Engineer: The target is a luciferase-like domain-containing protein from the Terrabacteria group, possibly a single domain: MAEPTYPILDPLLHLAYVAAATERLLLATGVLLLPQRNPVVLAKQVASLDVLSGGRFVLGIGVGSVEQEMTAIGVPMAARGARADDYLAAMRALWTGPGPVAHAGRFASFSGVDAHPRPMQKGGPRIVVGGHSPAAFRRAVAHGHGWYGVALDPAAAARCIHGLRRAADEVERPAELGDLEITVTPAERGVLEVGAAPDQPFDKAAVEAFAAAGVDRLVPVMAEITVERPLVSSPSPRAVAERLEALAELVI

The starting binder is a nanobody: EVQLVESGGGLVQPGGSLRLSCAASGFTLEYYDMSWVRQAPGKGLEWIGRIDDDSYIAYNPSLKSLVTISRDNSKNTLYLQMNSLRAEDTATYYCARGVDVDFYDDEFEPAYWGQGTTVTVSS

Predicted complex (target, then binder):
């Protein structure tokens, strides 16, 4: 988890900048805290980024767990999962409706909104749900194309995947969502940054351990977060993109 | 300051019932996943069950028929109802935030434990 003073760019602005510097790389938030955002405004931002990226955007969402942050924004902690579900439904309506759209949900209500552009991906980007709690696992199973785990070693990933399997017994997963794709950012930065050897740019044993646990995709950490060098020289979007493209074939 | 204070323990005869309480302060209990855990003398921790922030309740399958977890959000209090108690249920009972069936801690929030309340089942 990043230090409180760590400078984190707004993810959608950052990804728009990266989208301009890349052609094939999938771009994802990891993650947006959906209850903290206006769903009508966010739906337009997401659709815009999907267009700008040529359909490469994946929307990673979470619900937030830090009460002080929620209070500062004026969003209640109570029912934040249900709020996220309602917001997502509203956003999907805005992405797919021939317009204008009306939505009468528990937490979002509006009418007469004709949002443009529509996403390049039909129906909106793929949805990936983050979080390590049982409620997050149920949300991923019920609403997400994938699940995202942050800062996990293989044993922690295996425990989360076990939780996802339990969640699949607790809630119904719509068939159109397909198999749940499991994406993890490794706890150890060296998993995808091991060695300068040209023929082995990653820790093969660690990658195989994640795969054995059931992880489908590993995401590298591109910013260096250490006591000695915390963001002293943040890489440019082009340098980040080039590194990600070099690693893209390592894990699927 | 996050605090959890269990109460309601004591001596009870086999076959009896007992309701434990966990008063939470420093946070709103309804917003978090909350667990009951017990530790028999000389034994490891045994997870009893959890009530989640979306009100879903999960139980240890071996204890499911013996216990009921509930909460009263207006009192910021978690409850454990135990029925048909046996000598093997003698333990210290804890409520905890950030603890799950495999005692996995949320890597982004610390676990918080109460001091525990002791239940002794004896004739």
């Amino acid at each position: 988890m990043a230090e409180p003073t760590y400078p984190i760019l707004d993810p959608l602005l950052h990804l728009a900048y990266v989208a301009a510097a890349t052609e094939r790389l999938l771009l994802a938030t990891g993650v947006l805290l959906l209850p903290q955002r206006n769903p009508v405004v966010l739906a337009k931002q997401v659709a815009s980024l999907d267009v700008l990226s040529g359909g490469r955007f994946v929307l990673g969402i979470g619900v937030g767990s830090v009460e002080q942050e929620m209070t500062a924004i004026g969003v209640p902690m109570a029912a934040r999962g249900a709020r996220a579900d309602d917001y997502l439904a509203a956003m999907r309506a805005l992405w797919t409706g021939p317009g204008p759209v009306a939505h009468a949900g528990r937490f979002a209500s509006f009418s007469g909104v004709d949002a443009h552009p529509r996403p390049m991906q039909k129906g909106g980007p793929r949805i990936v749900v983050g979080g390590h709690s049982p409620a997050a696992f149920r949300r991923a199973v019920a609403h997400g194309h994938g699940w995202y785990g942050v800062a996990l070693d293989p044993a922690a990933a295996a425990r989360c995947i076990h939780g996802l399997r339990r969640a699949a017994d607790e809630v119904e997963r719509p068939a159109e969502l397909g198999d749940l794709e499991i994406t993890v950012t490794p706890a150890e930065r060296g998993v995808l940054e091991v060695g300068a050897a040209p023929d082995q740019p990653f820790d093969k044993a660690a990658v195989e351990a994640f795969a054995a646990a059931g992880v489908d995709r590993l995401v590298p950490v591109m910013a260096e977060i250490t006591v000695e060098r915390p963001l002293v020289s943040s890489p440019s979007p082009r340098a980040v993109a080039e590194r990600l493209e070099a690693l893209a074939e390592l894990v699927i | 300051e996050v605090q959890l204070v269990e109460s309601g323990g004591g001596l009870v005869q086999p076959g009896g019932s007992l309701r434990l309480s966990c008063a939470a302060s420093g946070f709103t209990l309804e917003y978090y996943d909350m667990s009951w855990v017990r530790q028999a003398p000389g034994k490891g921790l045994e997870w009893i069950g959890r009530i989640d922030d979306d009100s879903y309740i999960a139980y240890n399958p071996s204890l499911k028929s013996l216990v009921t977890i509930s909460r009263d959000n207006s009192k910021n209090t978690l409850y454990l109802q135990m029925n048909s108690l046996r000598a093997e249920d003698t333990a210290t009972y804890y409520c905890a935030r950030g603890v799950d069936v495999d005692f996995y801690d949320d890597e982004f929030e610390p676990a918080y434990w109460g001091q525990g309340t002791t239940v002794t089942v004896s004739s």

Where do they meet?

Analyst: Every structure and outcome here is computed, not measured. Numbering is sequential along each chain, without an antibody scheme. The site is rich in arginine: CDR2's Asp52 and Asp54 form salt bridges with target Arg138, and its Asp53 with Arg80. CDR1's Tyr31 lies against target Glu67, Met77 and Ala78, while CDR3 reaches His132 and Arg159.

Engineer: With that nanobody as the incumbent, what do its replacements Y31E/Y56Q do?

Analyst: They bring a large predicted loss. Both tyrosines offer broad packing surfaces, Tyr31 around target Met77 and Tyr56 against Arg138 and Glu170. The variant has no reliable pose, so lost packing and repulsion from target Glu67 are only inferences.

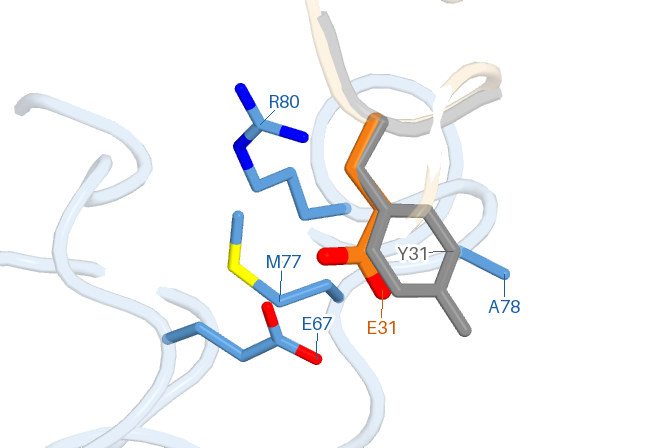
Y31E is overlaid on the earlier pose, with the old side chain gray, the new one orange, and target Glu67, Met77, Ala78 and Arg80 blue. Each close-up shows one of several predicted models, with close polar atoms joined by dashes; the description keeps to bonds found in a majority of the models.

Engineer: What about D52S/E107D?

Analyst: That variant is inferior by the score. Its contacts are uncertain, but serine cannot reproduce Asp52's salt bridge to target Arg138. That may matter more than shortening CDR3's Glu107, which only grazes target Ala156.

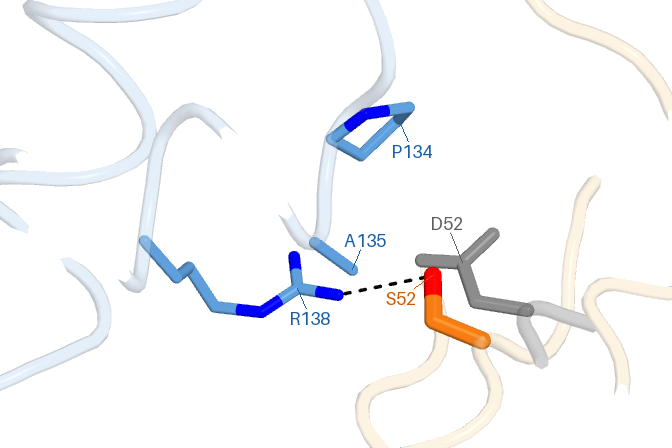
D52S is shown with target Pro134, Ala135 and Arg138.

Engineer: And E30I/R50I/Y104E?

Analyst: The set is predicted to destabilize the complex. In the incumbent, Glu30 skims target Ala78, Arg50 rests on Pro134 and Tyr104 on Arg159. Removing Arg50 should ease repulsion from target Arg138 and Arg166, but lost packing may outweigh that; no dependable pose settles it.

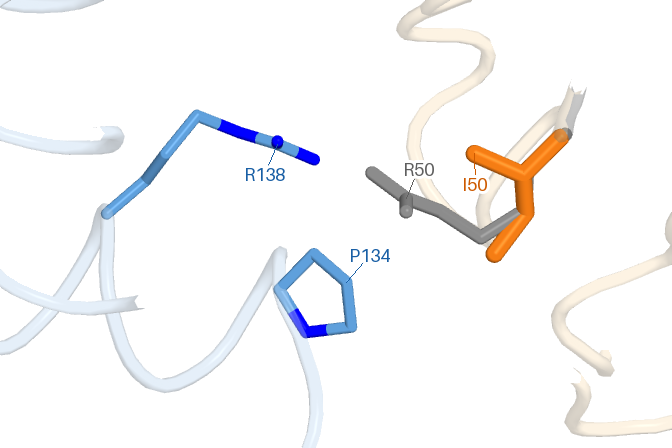
R50I is laid onto the earlier pose beside target Pro134 and Arg138.

Engineer: How does Y31H/D102Y/E109R fare?

Analyst: It is a predicted loss, with an unresolved pose. In CDR3, Asp102 hardly reaches target Arg159 and Glu109 has no steady partner. Histidine may cover Tyr31's patch less well, or the more positive CDR3 may suit the target's arginines poorly.

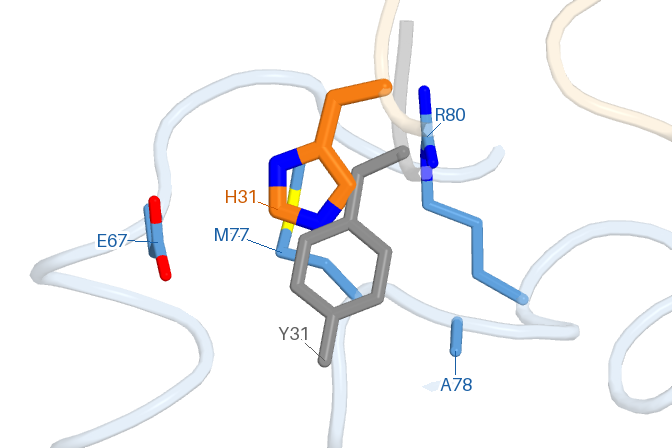
Y31H appears with target Glu67, Met77, Ala78 and Arg80.

Engineer: What happens with D53Y/D54Q?

Analyst: The pair is far inferior by the score. Neutral side chains replace the acids that pair with target Arg80 and Arg138. The new contacts are unclear, but lost charge pairing is a plausible cause.

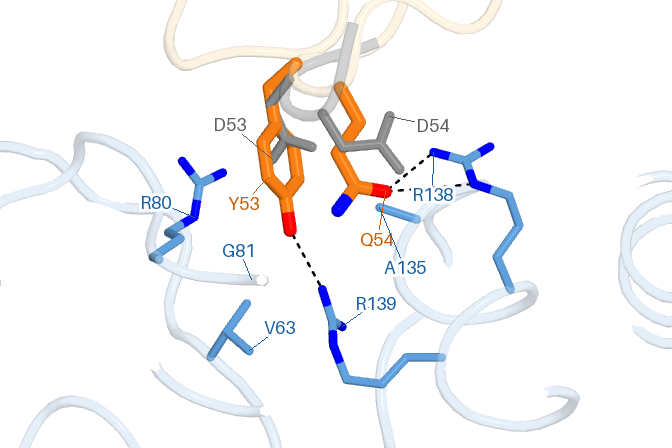
D53Y/D54Q is shown near target Arg80, Ala135, Arg138 and Arg139.

Engineer: And the round with T28Y/Y31L/E109Y?

Analyst: A large predicted loss follows, and the variant cannot be placed reliably. Binder Thr28 only brushes target Glu67, and Glu109 lacks a partner. Leucine may be a poor substitute for Tyr31's flat ring, though the added tyrosines could also interfere.

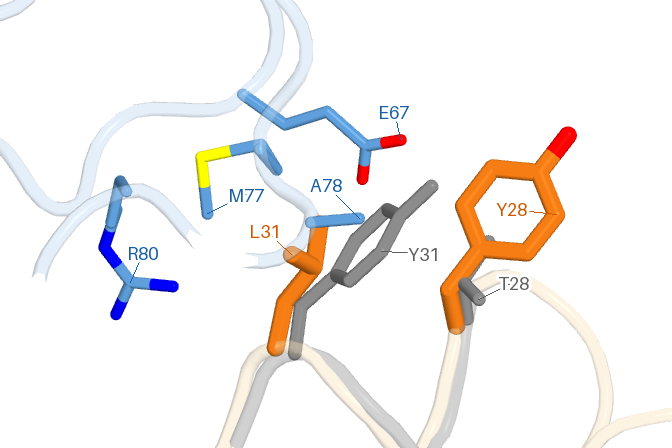
T28Y/Y31L is overlaid on the earlier pose with target Glu67, Met77, Ala78 and Arg80.

Engineer: What does D54Q/Y104E give?

Analyst: It is predicted to destabilize the complex greatly. The binder gives up an acid facing target Arg138 and a ring against Arg159. Glutamate could in principle pair with Arg159, but no trustworthy pose supports that.

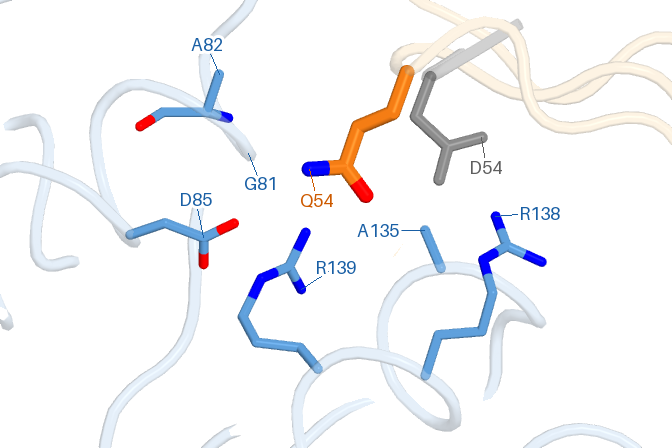
D54Q appears near target Gly81, Ala135, Arg138 and Arg139.

Engineer: How about D52Y/D54F?

Analyst: That is far inferior by the score. Both of the binder's salt-bridge partners for target Arg138 become aromatic. Rings can stack on arginine, yet apparently do not compensate here, although their placement is uncertain.

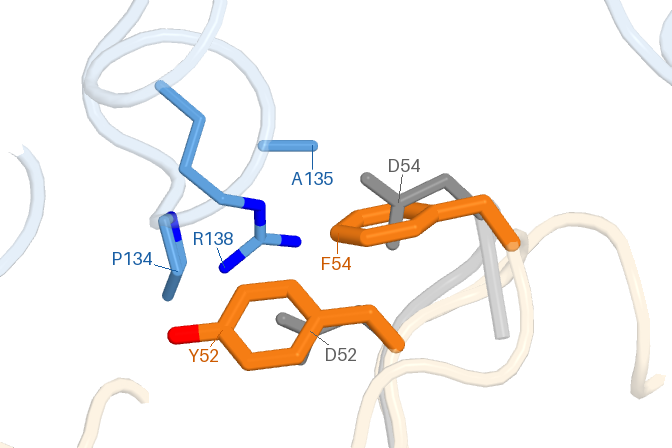
D52Y/D54F is laid onto the earlier pose beside target Pro134, Ala135 and Arg138.

Engineer: And E107D/F108L, in CDR3?

Analyst: It is about level by the score, so the incumbent stays. Asp107 trades a glancing contact with target Ala156 for a salt bridge to Arg159, and Leu108 rests against His132 as phenylalanine does. The contacts do not explain why the extra bridge yields no net gain.

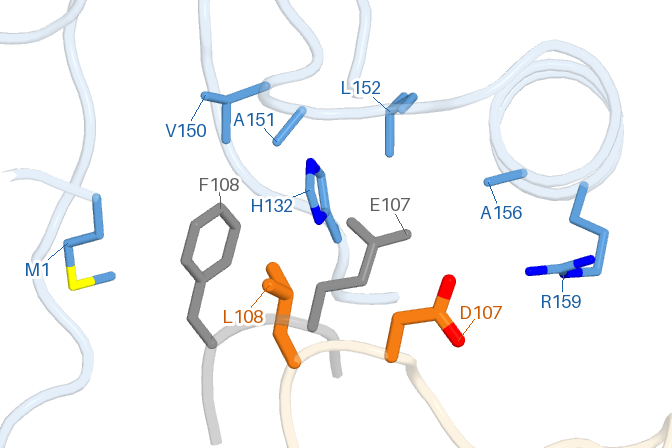
E107D/F108L is shown with target His132, Ala156 and Arg159.

Engineer: What comes of D54W/Y104E/E107H?

Analyst: The predicted loss is large, with no credible pose. Bulky tryptophan removes Asp54's bridge to target Arg138, Tyr104's packing against Arg159 goes, and histidine replaces an acid near target Ala156. Their effects cannot be separated.

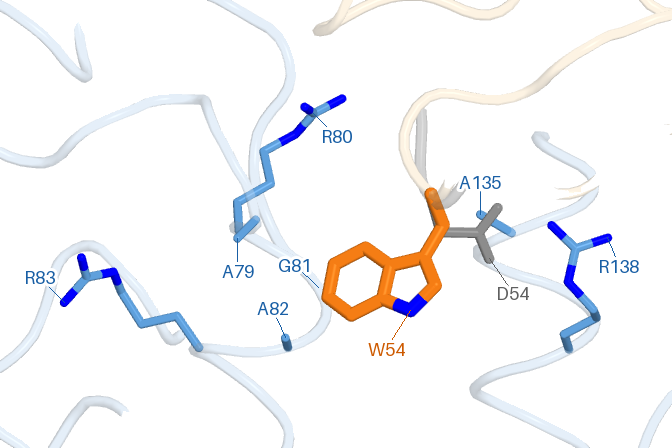
D54W is overlaid on the earlier pose near target Arg80, Gly81, Ala135 and Arg138.

Engineer: And Y31F/D54L?

Analyst: This pair is predicted to destabilize the complex strongly. Its contacts are unresolved, but phenylalanine keeps the ring, whereas leucine cannot pair with target Arg138. Every variant lacking binder Asp54 shows a large predicted loss, which implicates that acid, though it never changes alone.

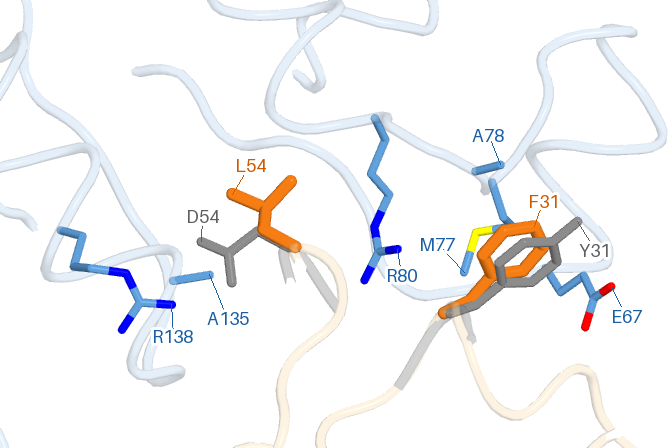
Y31F/D54L is laid onto the earlier pose with target Glu67, Met77, Arg80 and Arg138.

Engineer: What does D102E/E109Q do?

Analyst: It is a predicted gain and becomes the incumbent. Neither new CDR3 residue holds a steady contact, and position 102 leaves target Arg159. The pose shifts: binder Asp52 settles against target Pro134 and Asp54 against Ala135, while Tyr104 comes off Arg159. Closer CDR2 packing may help, but the replacements' own contacts offer no explanation.

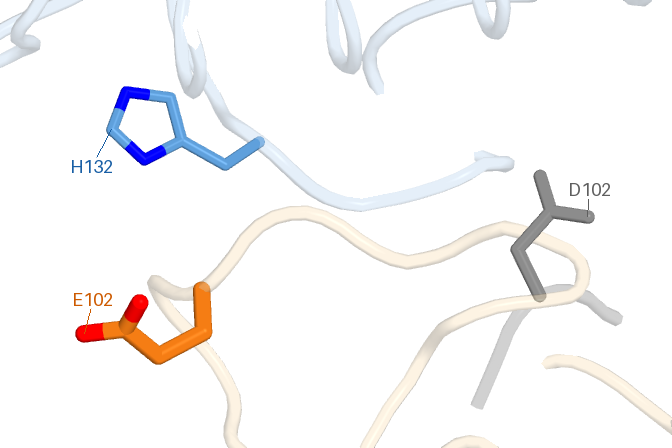
D102E is shown near target His132, with the old binder laid onto the new pose.

Engineer: How does D33M/V101G compare?

Analyst: It is far superior by the score, and both replacements carry forward. CDR1's Asp33 only skims target Ser133 and Pro134, whereas methionine packs against the proline, plausibly a better match for that nonpolar ring. Gly101 drops valine's faint contact with target His132 and may let CDR3 rearrange. In the shifted pose, binder Asp100 forms a salt bridge with target Arg166, while Thr28 and Glu102 hydrogen-bond to target Glu67 and His162, respectively. Neither replacement can take sole credit.

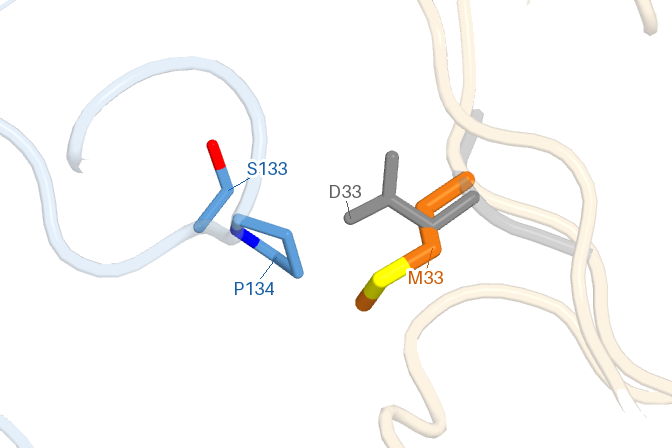
D33M appears beside target Ser133 and Pro134.

Engineer: What about D53E/Y56F/D105R?

Analyst: The set is predicted to stabilize the complex and becomes the incumbent. The longer Glu53 keeps the bridge to target Arg80 and adds packing against it. Phe56 still lies on target Arg138 and Glu170, suggesting the hydroxyl is dispensable. Position 105, previously without a steady partner, just reaches target His132. Elsewhere, binder Tyr32 takes over from Thr28 in bonding to target Glu67, and Asp54 exchanges packing on Ala135 for a bridge to Arg139, so the benefit may be distributed.

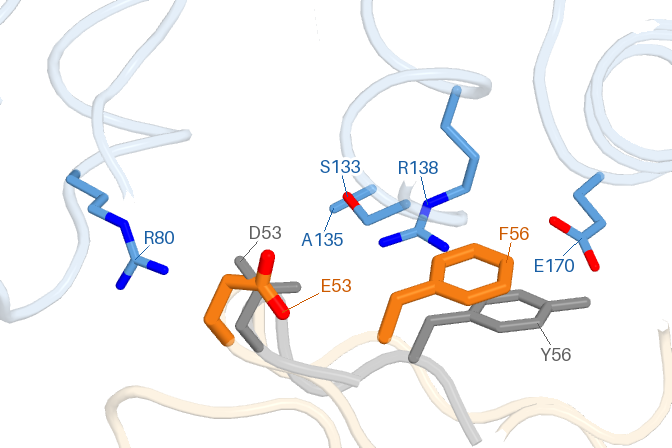
D53E/Y56F is shown with target Arg80, Arg138 and Glu170.

Engineer: And V99P/Y104F?

Analyst: That is superior by the score, and both are kept. Pro99, like valine, has no steady target contact but may constrain CDR3. The incumbent's Tyr104 lies against target His132, Ser133, Phe137 and Cys160; Phe104 retains the first two and adds a backbone hydrogen bond to His132. As the pose shifts, binder Glu102 leaves target Arg166 to bond with the backbone of Val63 and Gly64. These bonds may offset the loss of two further bridges, from Glu53 to target Arg80 and Asp54 to Arg138.

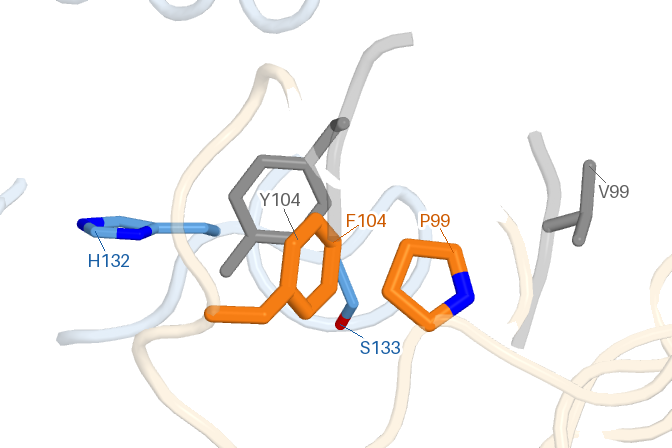
V99P/Y104F appears with target His132 and Ser133, the old binder laid onto the new pose.

Engineer: What does the round with E102A/D106T show?

Analyst: A predicted loss, so the incumbent stands. Alanine cannot make Glu102's side-chain bonds to target Val63 and Gly64, and merely brushes Ser65. Binder Asp106 packs against target Ala156 and pairs with Arg159, whereas threonine makes only faint contacts. Either loss could matter, even though binder Asp54 regains its bridge to target Arg138.

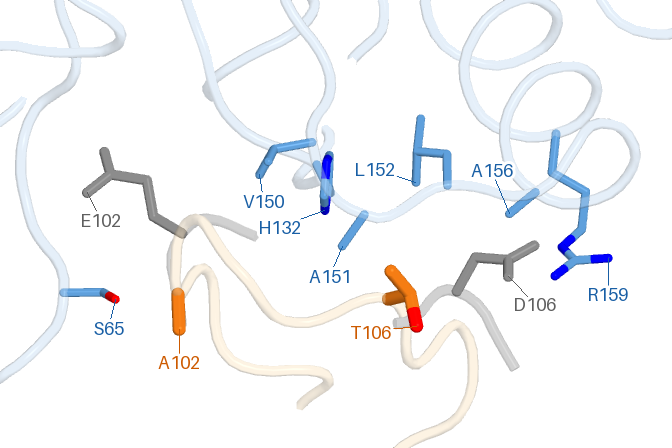
E102A/D106T is shown with target Ser65, His132, Ala156 and Arg159.

Engineer: And Y31F/E102I?

Analyst: It is inferior by the score. Phe31 preserves tyrosine's packing and backbone bond to target Arg80, so suspicion falls on Ile102, which loses the hydrogen bonds to target Val63, Gly64 and His132. The pose also moves, drawing binder Phe103 off target Val31, Gly130 and Gly131.

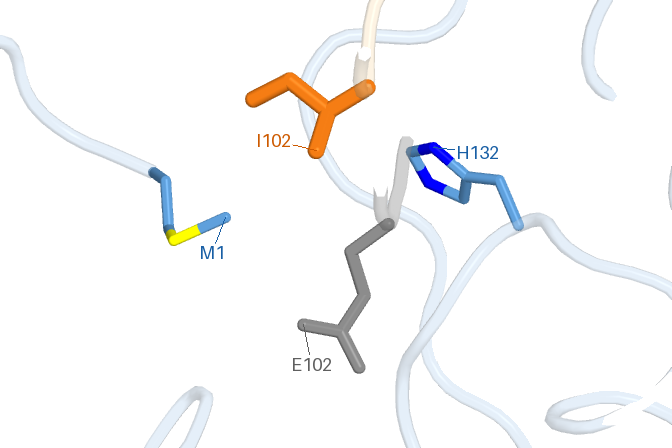
E102I appears near target Met1 and His132, the old binder laid onto the new pose.

Engineer: Which design is best overall?

Analyst: The one carrying D33M/D53E/Y56F/V99P/V101G/D102E/Y104F/D105R/E109Q, which is far superior to the start by the score and has a confidently predicted interface: EVQLVESGGGLVQPGGSLRLSCAASGFTLEYYMMSWVRQAPGKGLEWIGRIDEDSFIAYNPSLKSLVTISRDNSKNTLYLQMNSLRAEDTATYYCARGPDGEFFRDEFQPAYWGQGTTVTVSS

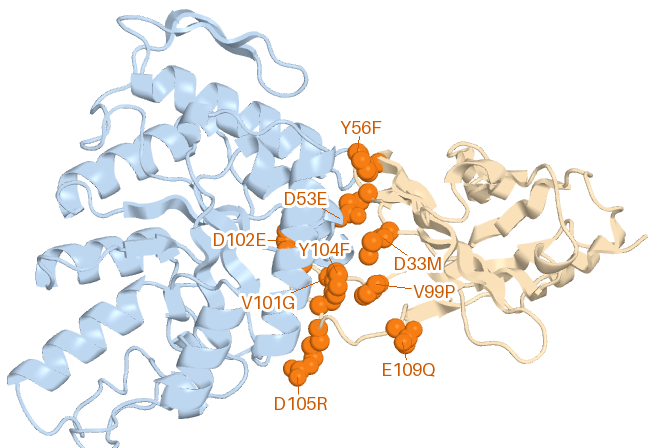
The whole final complex shows the target pale blue, the binder pale orange and the side chains that differ from the start as orange spheres.

Engineer: What does this target want from a binder?

Analyst: The predictions favor acids facing its arginines: binder Asp52 at Arg138, Asp54 at Arg139 and Asp106 at Arg159, with Glu53 packed against Arg80. They favor a ring at binder position 31 against target Glu67, Met77 and Ala78, another at 56 against Arg138 and Glu170, and nonpolar Met33 on Pro134. In CDR3, Glu102 supplies hydrogen bonds to the target backbone at Val63 and Gly64, while Phe103 and Phe104 gather around target His132, the former also reaching Val31, Tyr148 and Val150.

They disfavor variants that remove the binder's acids at 52, 54 or 102, or put glutamate, histidine or leucine at 31, and an extra salt bridge does not guarantee a predicted gain. Because the replacements always come in groups, each single-position preference remains an inference.